# Fitting a nanobody to a response regulator receiver domain

A helical aspartate marked one edge of the binding site on the target, a response regulator receiver domain-containing protein from Cryptosporangium. Beside it lay a patch of leucines and a loop bearing a proline and two histidines.

Target sequence: MTDGGGATGRSRRVLIVEDQPDLAALFTLQLQALGWRVDQVGTEAEAIQIAATEPPDAIIIDTLIPAADGQPLIDRLRAELAGRPCRLIISTIYEPSDFAGVDVDAVLTLPHHRAALEYALLAS

Starting nanobody: QVQLVESGGGLVQAGGSLRLSCAASGSIDDFLFMGWYRQAPGKQRELVAAIFMSDEIVYADSVKGRFTLSRDNAKNTVYLQMNSLKPEDTAVYYCNVFIRGSYWGQGTQVTVSS

A model of the two together, with the target as the first chain:
Amino acid sequence: MTDGGGATGRSRRVLIVEDQPDLAALFTLQLQALGWRVDQVGTEAEAIQIAATEPPDAIIIDTLIPAADGQPLIDRLRAELAGRPCRLIISTIYEPSDFAGVDVDAVLTLPHHRAALEYALLAS
Amino acid sequence: QVQLVESGGGLVQAGGSLRLSCAASGSIDDFLFMGWYRQAPGKQRELVAAIFMSDEIVYADSVKGRFTLSRDNAKNTVYLQMNSLKPEDTAVYYCNVFIRGSYWGQGTQVTVSS
Repeated sequence: MTDGGGATGRSRRVLIVEDQPDLAALFTLQLQALGWRVDQVGTEAEAIQIAATEPPDAIIIDTLIPAADGQPLIDRLRAELAGRPCRLIISTIYEPSDFAGVDVDAVLTLPHHRAALEYALLAS
Repeated sequence: QVQLVESGGGLVQAGGSLRLSCAASGSIDDFLFMGWYRQAPGKQRELVAAIFMSDEIVYADSVKGRFTLSRDNAKNTVYLQMNSLKPEDTAVYYCNVFIRGSYWGQGTQVTVSS
């Protein structure tokens, strides 16, 4: 089993922003298999609140589409995180280039492969 | 445009086995995953097992080592082999295909008696 813990050896926490509960359940199992503790919210507004009150080590956002400007959400999340280390990752059925103007740490195309997911969560 | 036909449910004693199958027809070339969810009375639907387009398979912790998901690529069919069945496995089992949203079968009842 691949160890997903940081320098302290503790499980890292990831927040999934996913409005489809059955898909969230699937992603949760993938992330838990990588050693992450997983929380899920269904809306961007809930994600912003969590970033402010219980900041995770990573946020995976599966609610953005290319037609909508995603940068305001990213700016708001970074503001609420207040400089705390947190990887912001877009998960999408679209091409990574469709999000080139959005300042995130990674863009993952579905379906998530274990290696790609692990790389996105841990690369710095 | 996607039709799912489930079969293989039934009544079985604890410790027994069942094999569920789900044949998918229609336009599934772009599926992200296929698999099985289950819902016991009064409970929320939960993931049992799923296979991704990449052939990666995930299982709920409660079924690991007892259930095996497999796929027949030629027939667009997934199978769930359920061994060492327990009363808590009693549920309606639903086949699921995810493309740009979920498609669901009608469900097949699995009942495990003590």

Numbering is sequential along each chain and follows no antibody scheme. All structures and outcomes were computed, and none was confirmed by experiment.

At the start, the binder's framework residues Tyr37, Arg45 and Trp104 met that aspartate, Asp22. Binder Phe33, Leu47, Phe52 and Phe98 covered the target's Leu23, Leu26 and Leu29, while binder Leu32 and Arg100 reached target Leu110 and Ile93, respectively. Each variant was compared with its parent, the best design up to that point.

## 1. L32H and F33L

According to the prediction, the variant with L32H and F33L bound far worse than the parent. In CDR1, Leu32 had rested against target Leu110, and Phe33 against Leu23 and Leu26. The variant could not be placed reliably, perhaps because a polar histidine and a smaller leucine covered this nonpolar surface poorly.

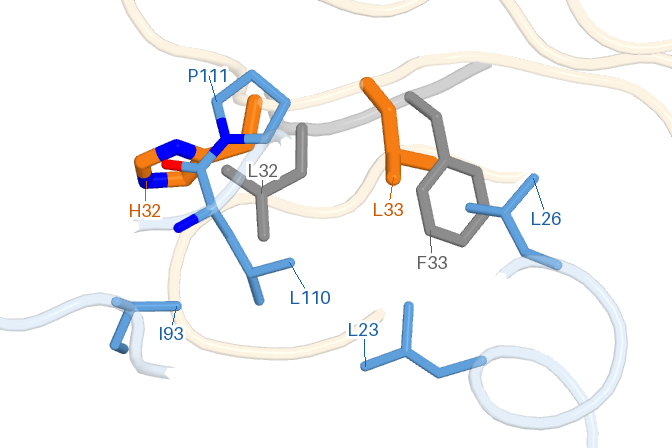
L32H and F33L, with old side chains in gray, new ones in orange, and target Leu23, Leu26 and Leu110 in blue. Here and below, any dashes link polar atoms that lie close in one sampled model; the discussion ignores those that don't recur across predictions.

## 2. S54N

Once S54N was in the sequence, predicted affinity was about the same, and the parent was retained. Serine and asparagine alike only grazed target His113 from this CDR2 position. New contacts elsewhere, including a hydrogen bond from binder Ser102 to target Asp22, brought no clear benefit.

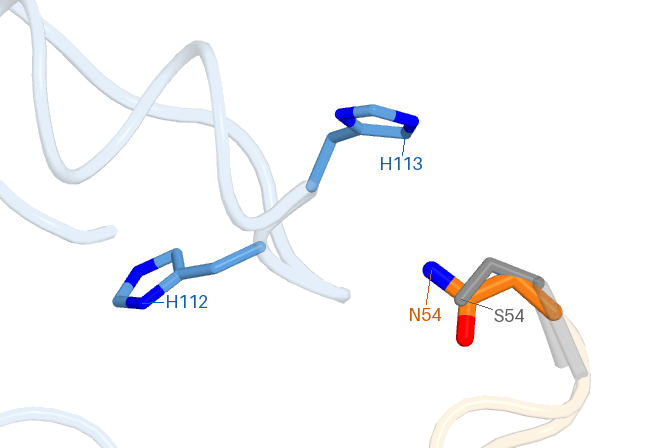
S54N beside target His112 and His113.

## 3. E56L

For E56L, the computation gave weaker binding. Glu56 in CDR2 had lightly brushed target Gln30, His112, His113 and Arg114, and the variant had no dependable pose. Leucine may have suited this polar, partly positive rim less well than an acid did.

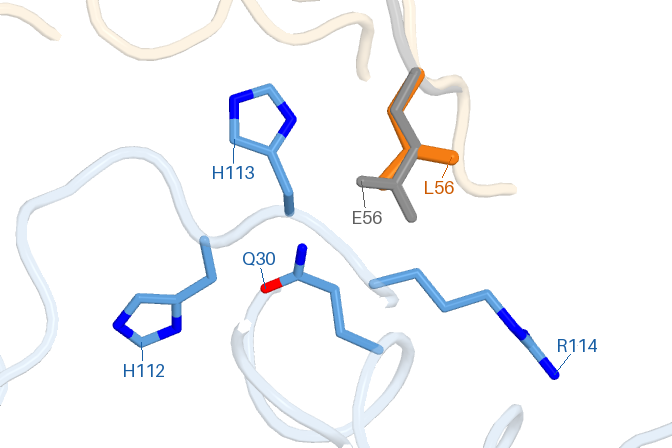
E56L laid onto the parent's pose, near target Gln30, His112, His113 and Arg114.

## 4. L32I and F52L

Modelled affinity after L32I and F52L stood far above the parent's, and both replacements were carried forward. Ile32 kept target Leu110 and added Pro111, while Leu52 in CDR2 kept Leu26 and Pro111 but gave up Gln30. Binder Glu56 now hydrogen-bonded to the backbone of target Arg114, and binder Val58 reached Leu29. The reshaped side chains may have let CDR2 settle closer, though neither was tested alone.

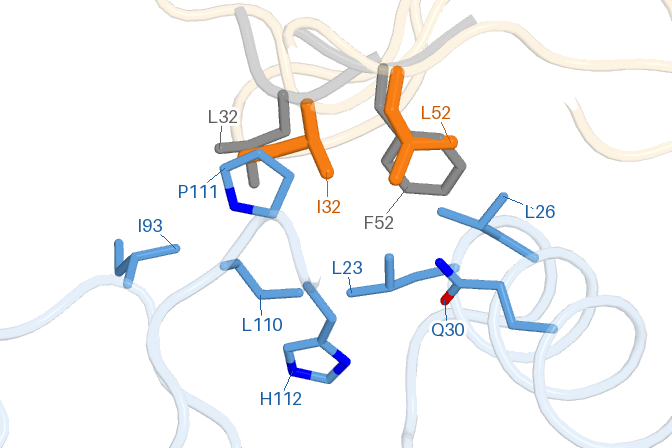
L32I and F52L among target Leu26, Gln30, Leu110 and Pro111.

## 5. F33D

The model indicated that F33D greatly weakened the interface. Phe33 had covered target Leu23 and Leu26, and no convincing complex emerged without it. Aspartate probably both removed hydrophobic contact and put a charge where burial was costly.

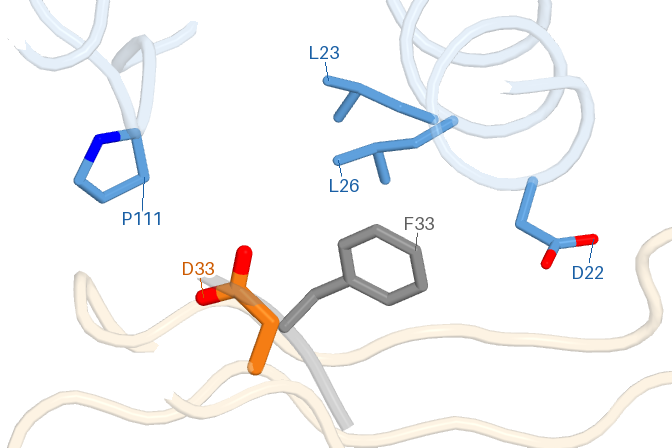
F33D laid onto the parent's pose, near target Asp22, Leu23 and Leu26.

## 6. L52D and N96R

The variant with L52D and N96R was predicted to bind far worse. Asp52 still met target Pro111 but lost Leu26. Arg96 in CDR3 hydrogen-bonded to target Gln20, where asparagine had lacked a steady partner, but binder Ser102 lost its bond to Asp22. Uncovering the leucine may have outweighed the new bond.

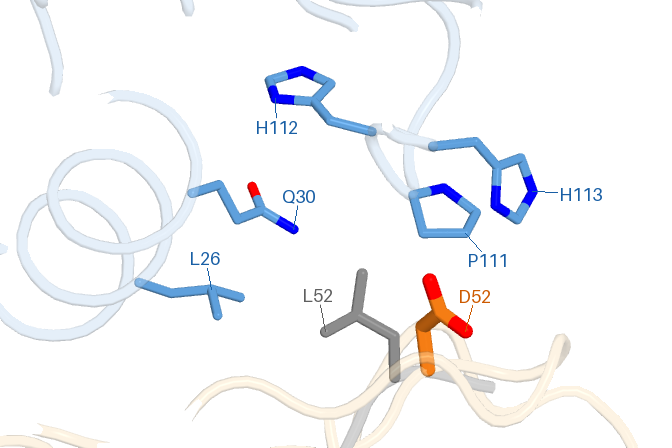
L52D near target Leu26, Gln30 and Pro111.

## 7. S102K

With S102K in place, expected affinity was much lower. This CDR3 position exchanged a hydrogen bond to target Asp22 for a salt bridge. However, binder Tyr37 lost its packing and backbone bond to Asp22, bonding to the side chain instead, and binder Phe33 shifted from Leu23 to Asp22. The long lysine apparently gained its charge pair at its neighbours' expense.

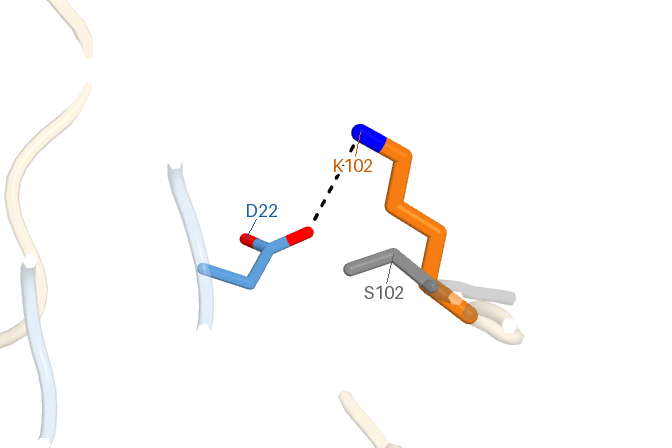
S102K beside target Asp22.

## 8. F98L and S102D

Computed binding for F98L with S102D was far weaker. Phe98 in CDR3 had lain against target Gln20, Asp22 and Leu23, and Ser102 had bonded to Asp22. No reliable pose remained; loss of the ring, repulsion between the aspartates, or both could have been responsible.

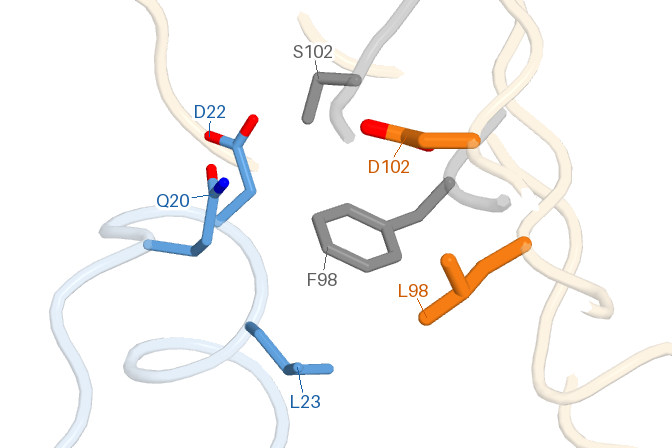
F98L and S102D near target Gln20, Asp22 and Leu23.

## 9. Y59D and F98V

After Y59D and F98V, predicted affinity fell far below the parent's. Tyr59 in CDR2 had only skimmed target Leu29, whereas Phe98 had spanned Gln20, Asp22 and Leu23. Valine was plausibly too short for that role, but the pose was uncertain and the added charge may also have mattered.

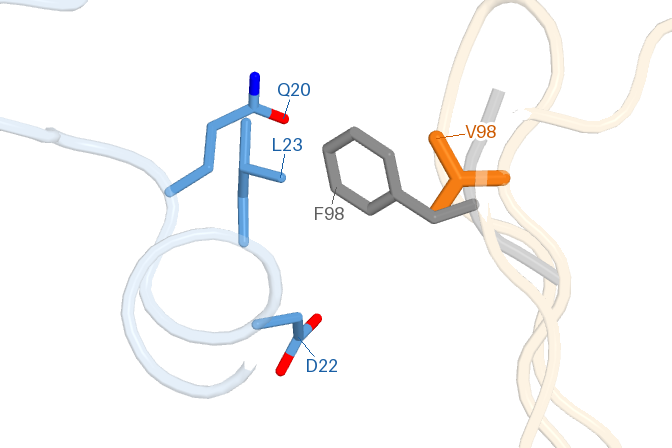
F98V laid onto the parent's pose, near target Gln20, Asp22 and Leu23.

## 10. M53R and E56D

In the model, M53R and E56D strengthened the interface, and this variant became the parent. Arg53 in CDR2 leaned against target Pro111, where methionine had made no lasting contact. Asp56 kept the backbone hydrogen bond to target Arg114 but lost glutamate's packing and salt bridge, while binder Val58 gained Gln30. The added packing presumably outweighed those losses.

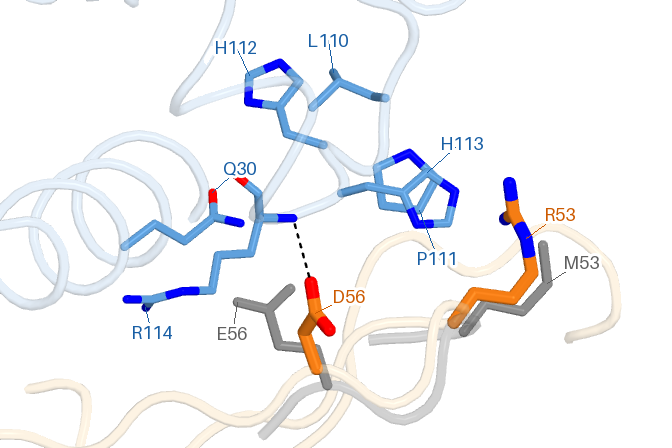
M53R and E56D near target Gln30, Pro111 and Arg114.

## 11. I32T and R53M

The prediction had the variant with I32T and R53M binding far worse. Thr32 held target Pro111 but lost Leu110, and Met53 scarcely reached Pro111. Both replacements thinned the cover on the same nonpolar loop, a likely reason for the decline.

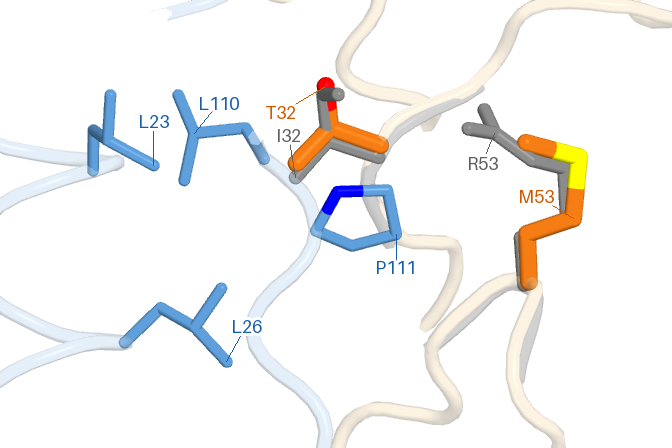
I32T and R53M near target Leu110 and Pro111.

## 12. S54L and V58M

Once S54L and V58M were introduced, modelled affinity was lower. In CDR2, Leu54 pressed against target His113, and Met58 traded Leu29 for Leu26. Binder Arg100 gained target Ile93 and Tyr94, but binder Arg53, Asp56 and Phe98 lost contacts with Pro111, Arg114 and Asp22, respectively. The extra bulk may have shifted the nanobody.

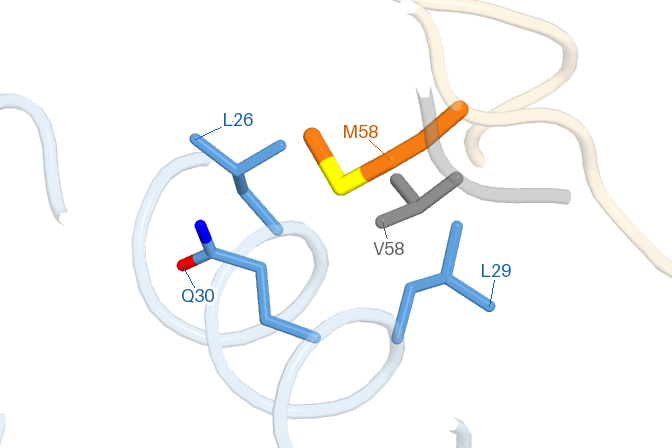
V58M beside target Leu26, Leu29 and Gln30.

## 13. F98M and R100Y

For F98M with R100Y, the computation returned much weaker binding. Phe98 had fitted against target Gln20, Asp22 and Leu23, while its CDR3 neighbour Arg100 made only glancing contact with Gln20 and Ile93. The variant's placement was unresolved. Losing the ring was again a plausible cause, though not an isolated one.

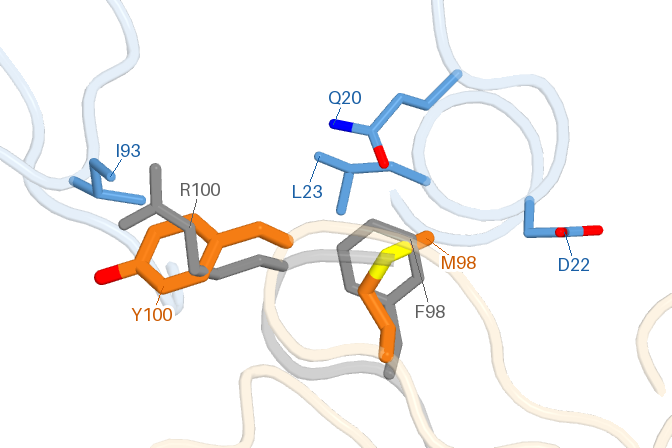
F98M and R100Y near target Gln20, Asp22, Leu23 and Ile93.

## 14. I32L and D56E

Predicted affinity after I32L and D56E stood about level with the parent's, so neither was kept. Leu32 contacted target Ile93 and Leu110 instead of Leu110 and Pro111, and Glu56 preserved the backbone bond to Arg114. Tolerance of these reversions suggested that the earlier gains owed more to F52L and M53R.

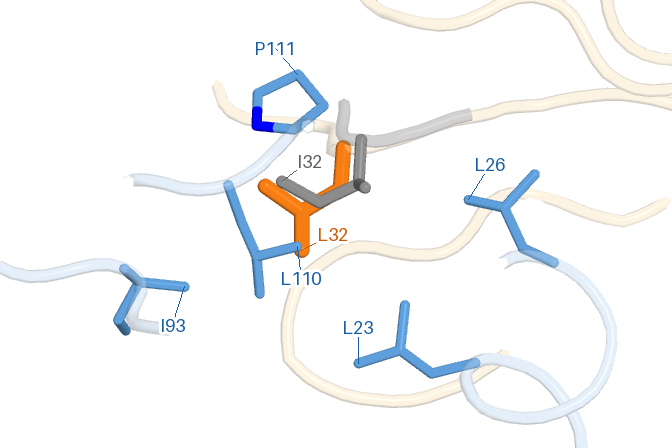
I32L near target Ile93, Leu110 and Pro111.

## 15. F33D and S102N

The model suggested that F33D and S102N severely weakened the interface. Phe33 had shielded target Leu23 and Leu26, and Ser102 had bonded to Asp22; the variant found no trustworthy pose. F33D alone had behaved similarly in an earlier parent, so little could be inferred about asparagine.

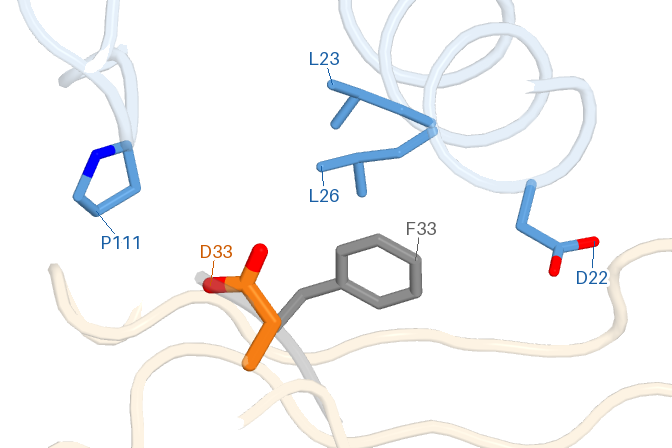
F33D laid onto the parent's pose, beside target Asp22, Leu23 and Leu26.

## 16. S54N

According to the prediction, the S54N variant bound better than the parent, and the replacement was kept. Where serine had hardly reached target His113, asparagine lay against it and hydrogen-bonded both to it and to the backbone of His112. The same replacement had been neutral in the starting design, so the intervening changes probably positioned CDR2 to use the amide.

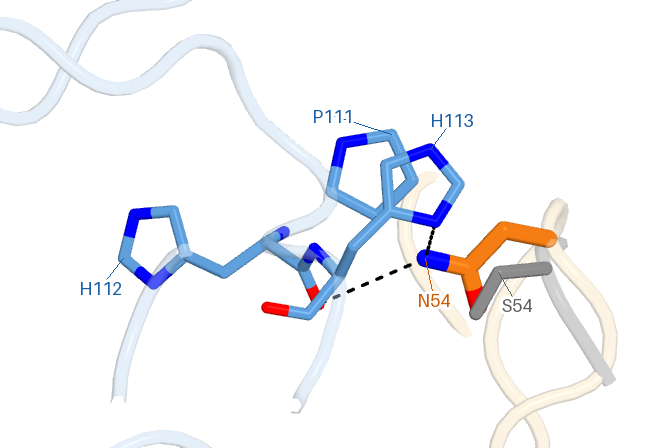
S54N beside target Pro111, His112 and His113.

## What the target wants from a binder

The best design carried L32I, F52L, M53R, S54N and E56D. Its interface was modelled with confidence, and it was predicted to bind far better than the start.

Final sequence: QVQLVESGGGLVQAGGSLRLSCAASGSIDDFIFMGWYRQAPGKQRELVAAILRNDDIVYADSVKGRFTLSRDNAKNTVYLQMNSLKPEDTAVYYCNVFIRGSYWGQGTQVTVSS

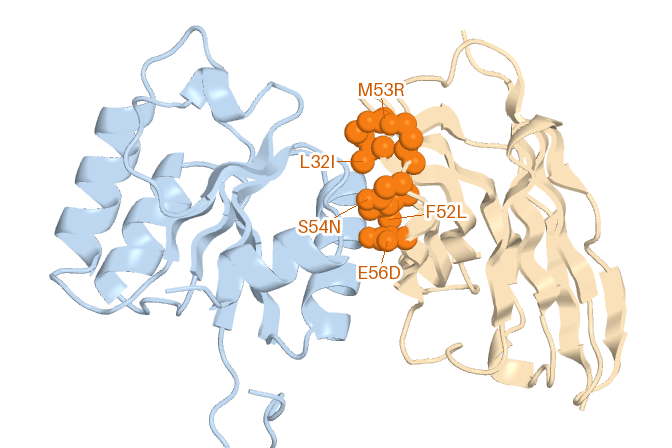
The final complex, with the target in pale blue, the binder in pale orange and the changed side chains as orange spheres.

The predictions favored a hydrophobic centre, with binder Phe33, Leu47, Leu52, Val58 and Phe98 over the target's helical leucines. At target Leu110 and Pro111, they favored isoleucine or leucine at binder position 32 and arginine at 53.

At the edges they favored hydrogen bonds: binder Tyr37 and a small Ser102 to target Asp22, binder Asn54 to the histidines, and either acid at position 56 to the backbone of target Arg114.

They argued against aspartate at binder position 33, leucine at 56 and lysine at 102, despite its salt bridge. On the less direct evidence of paired replacements, they also disfavored polar residues at 32, aspartate at 52, bulkier nonpolar residues at 54 and 58, and loss of the ring at 98.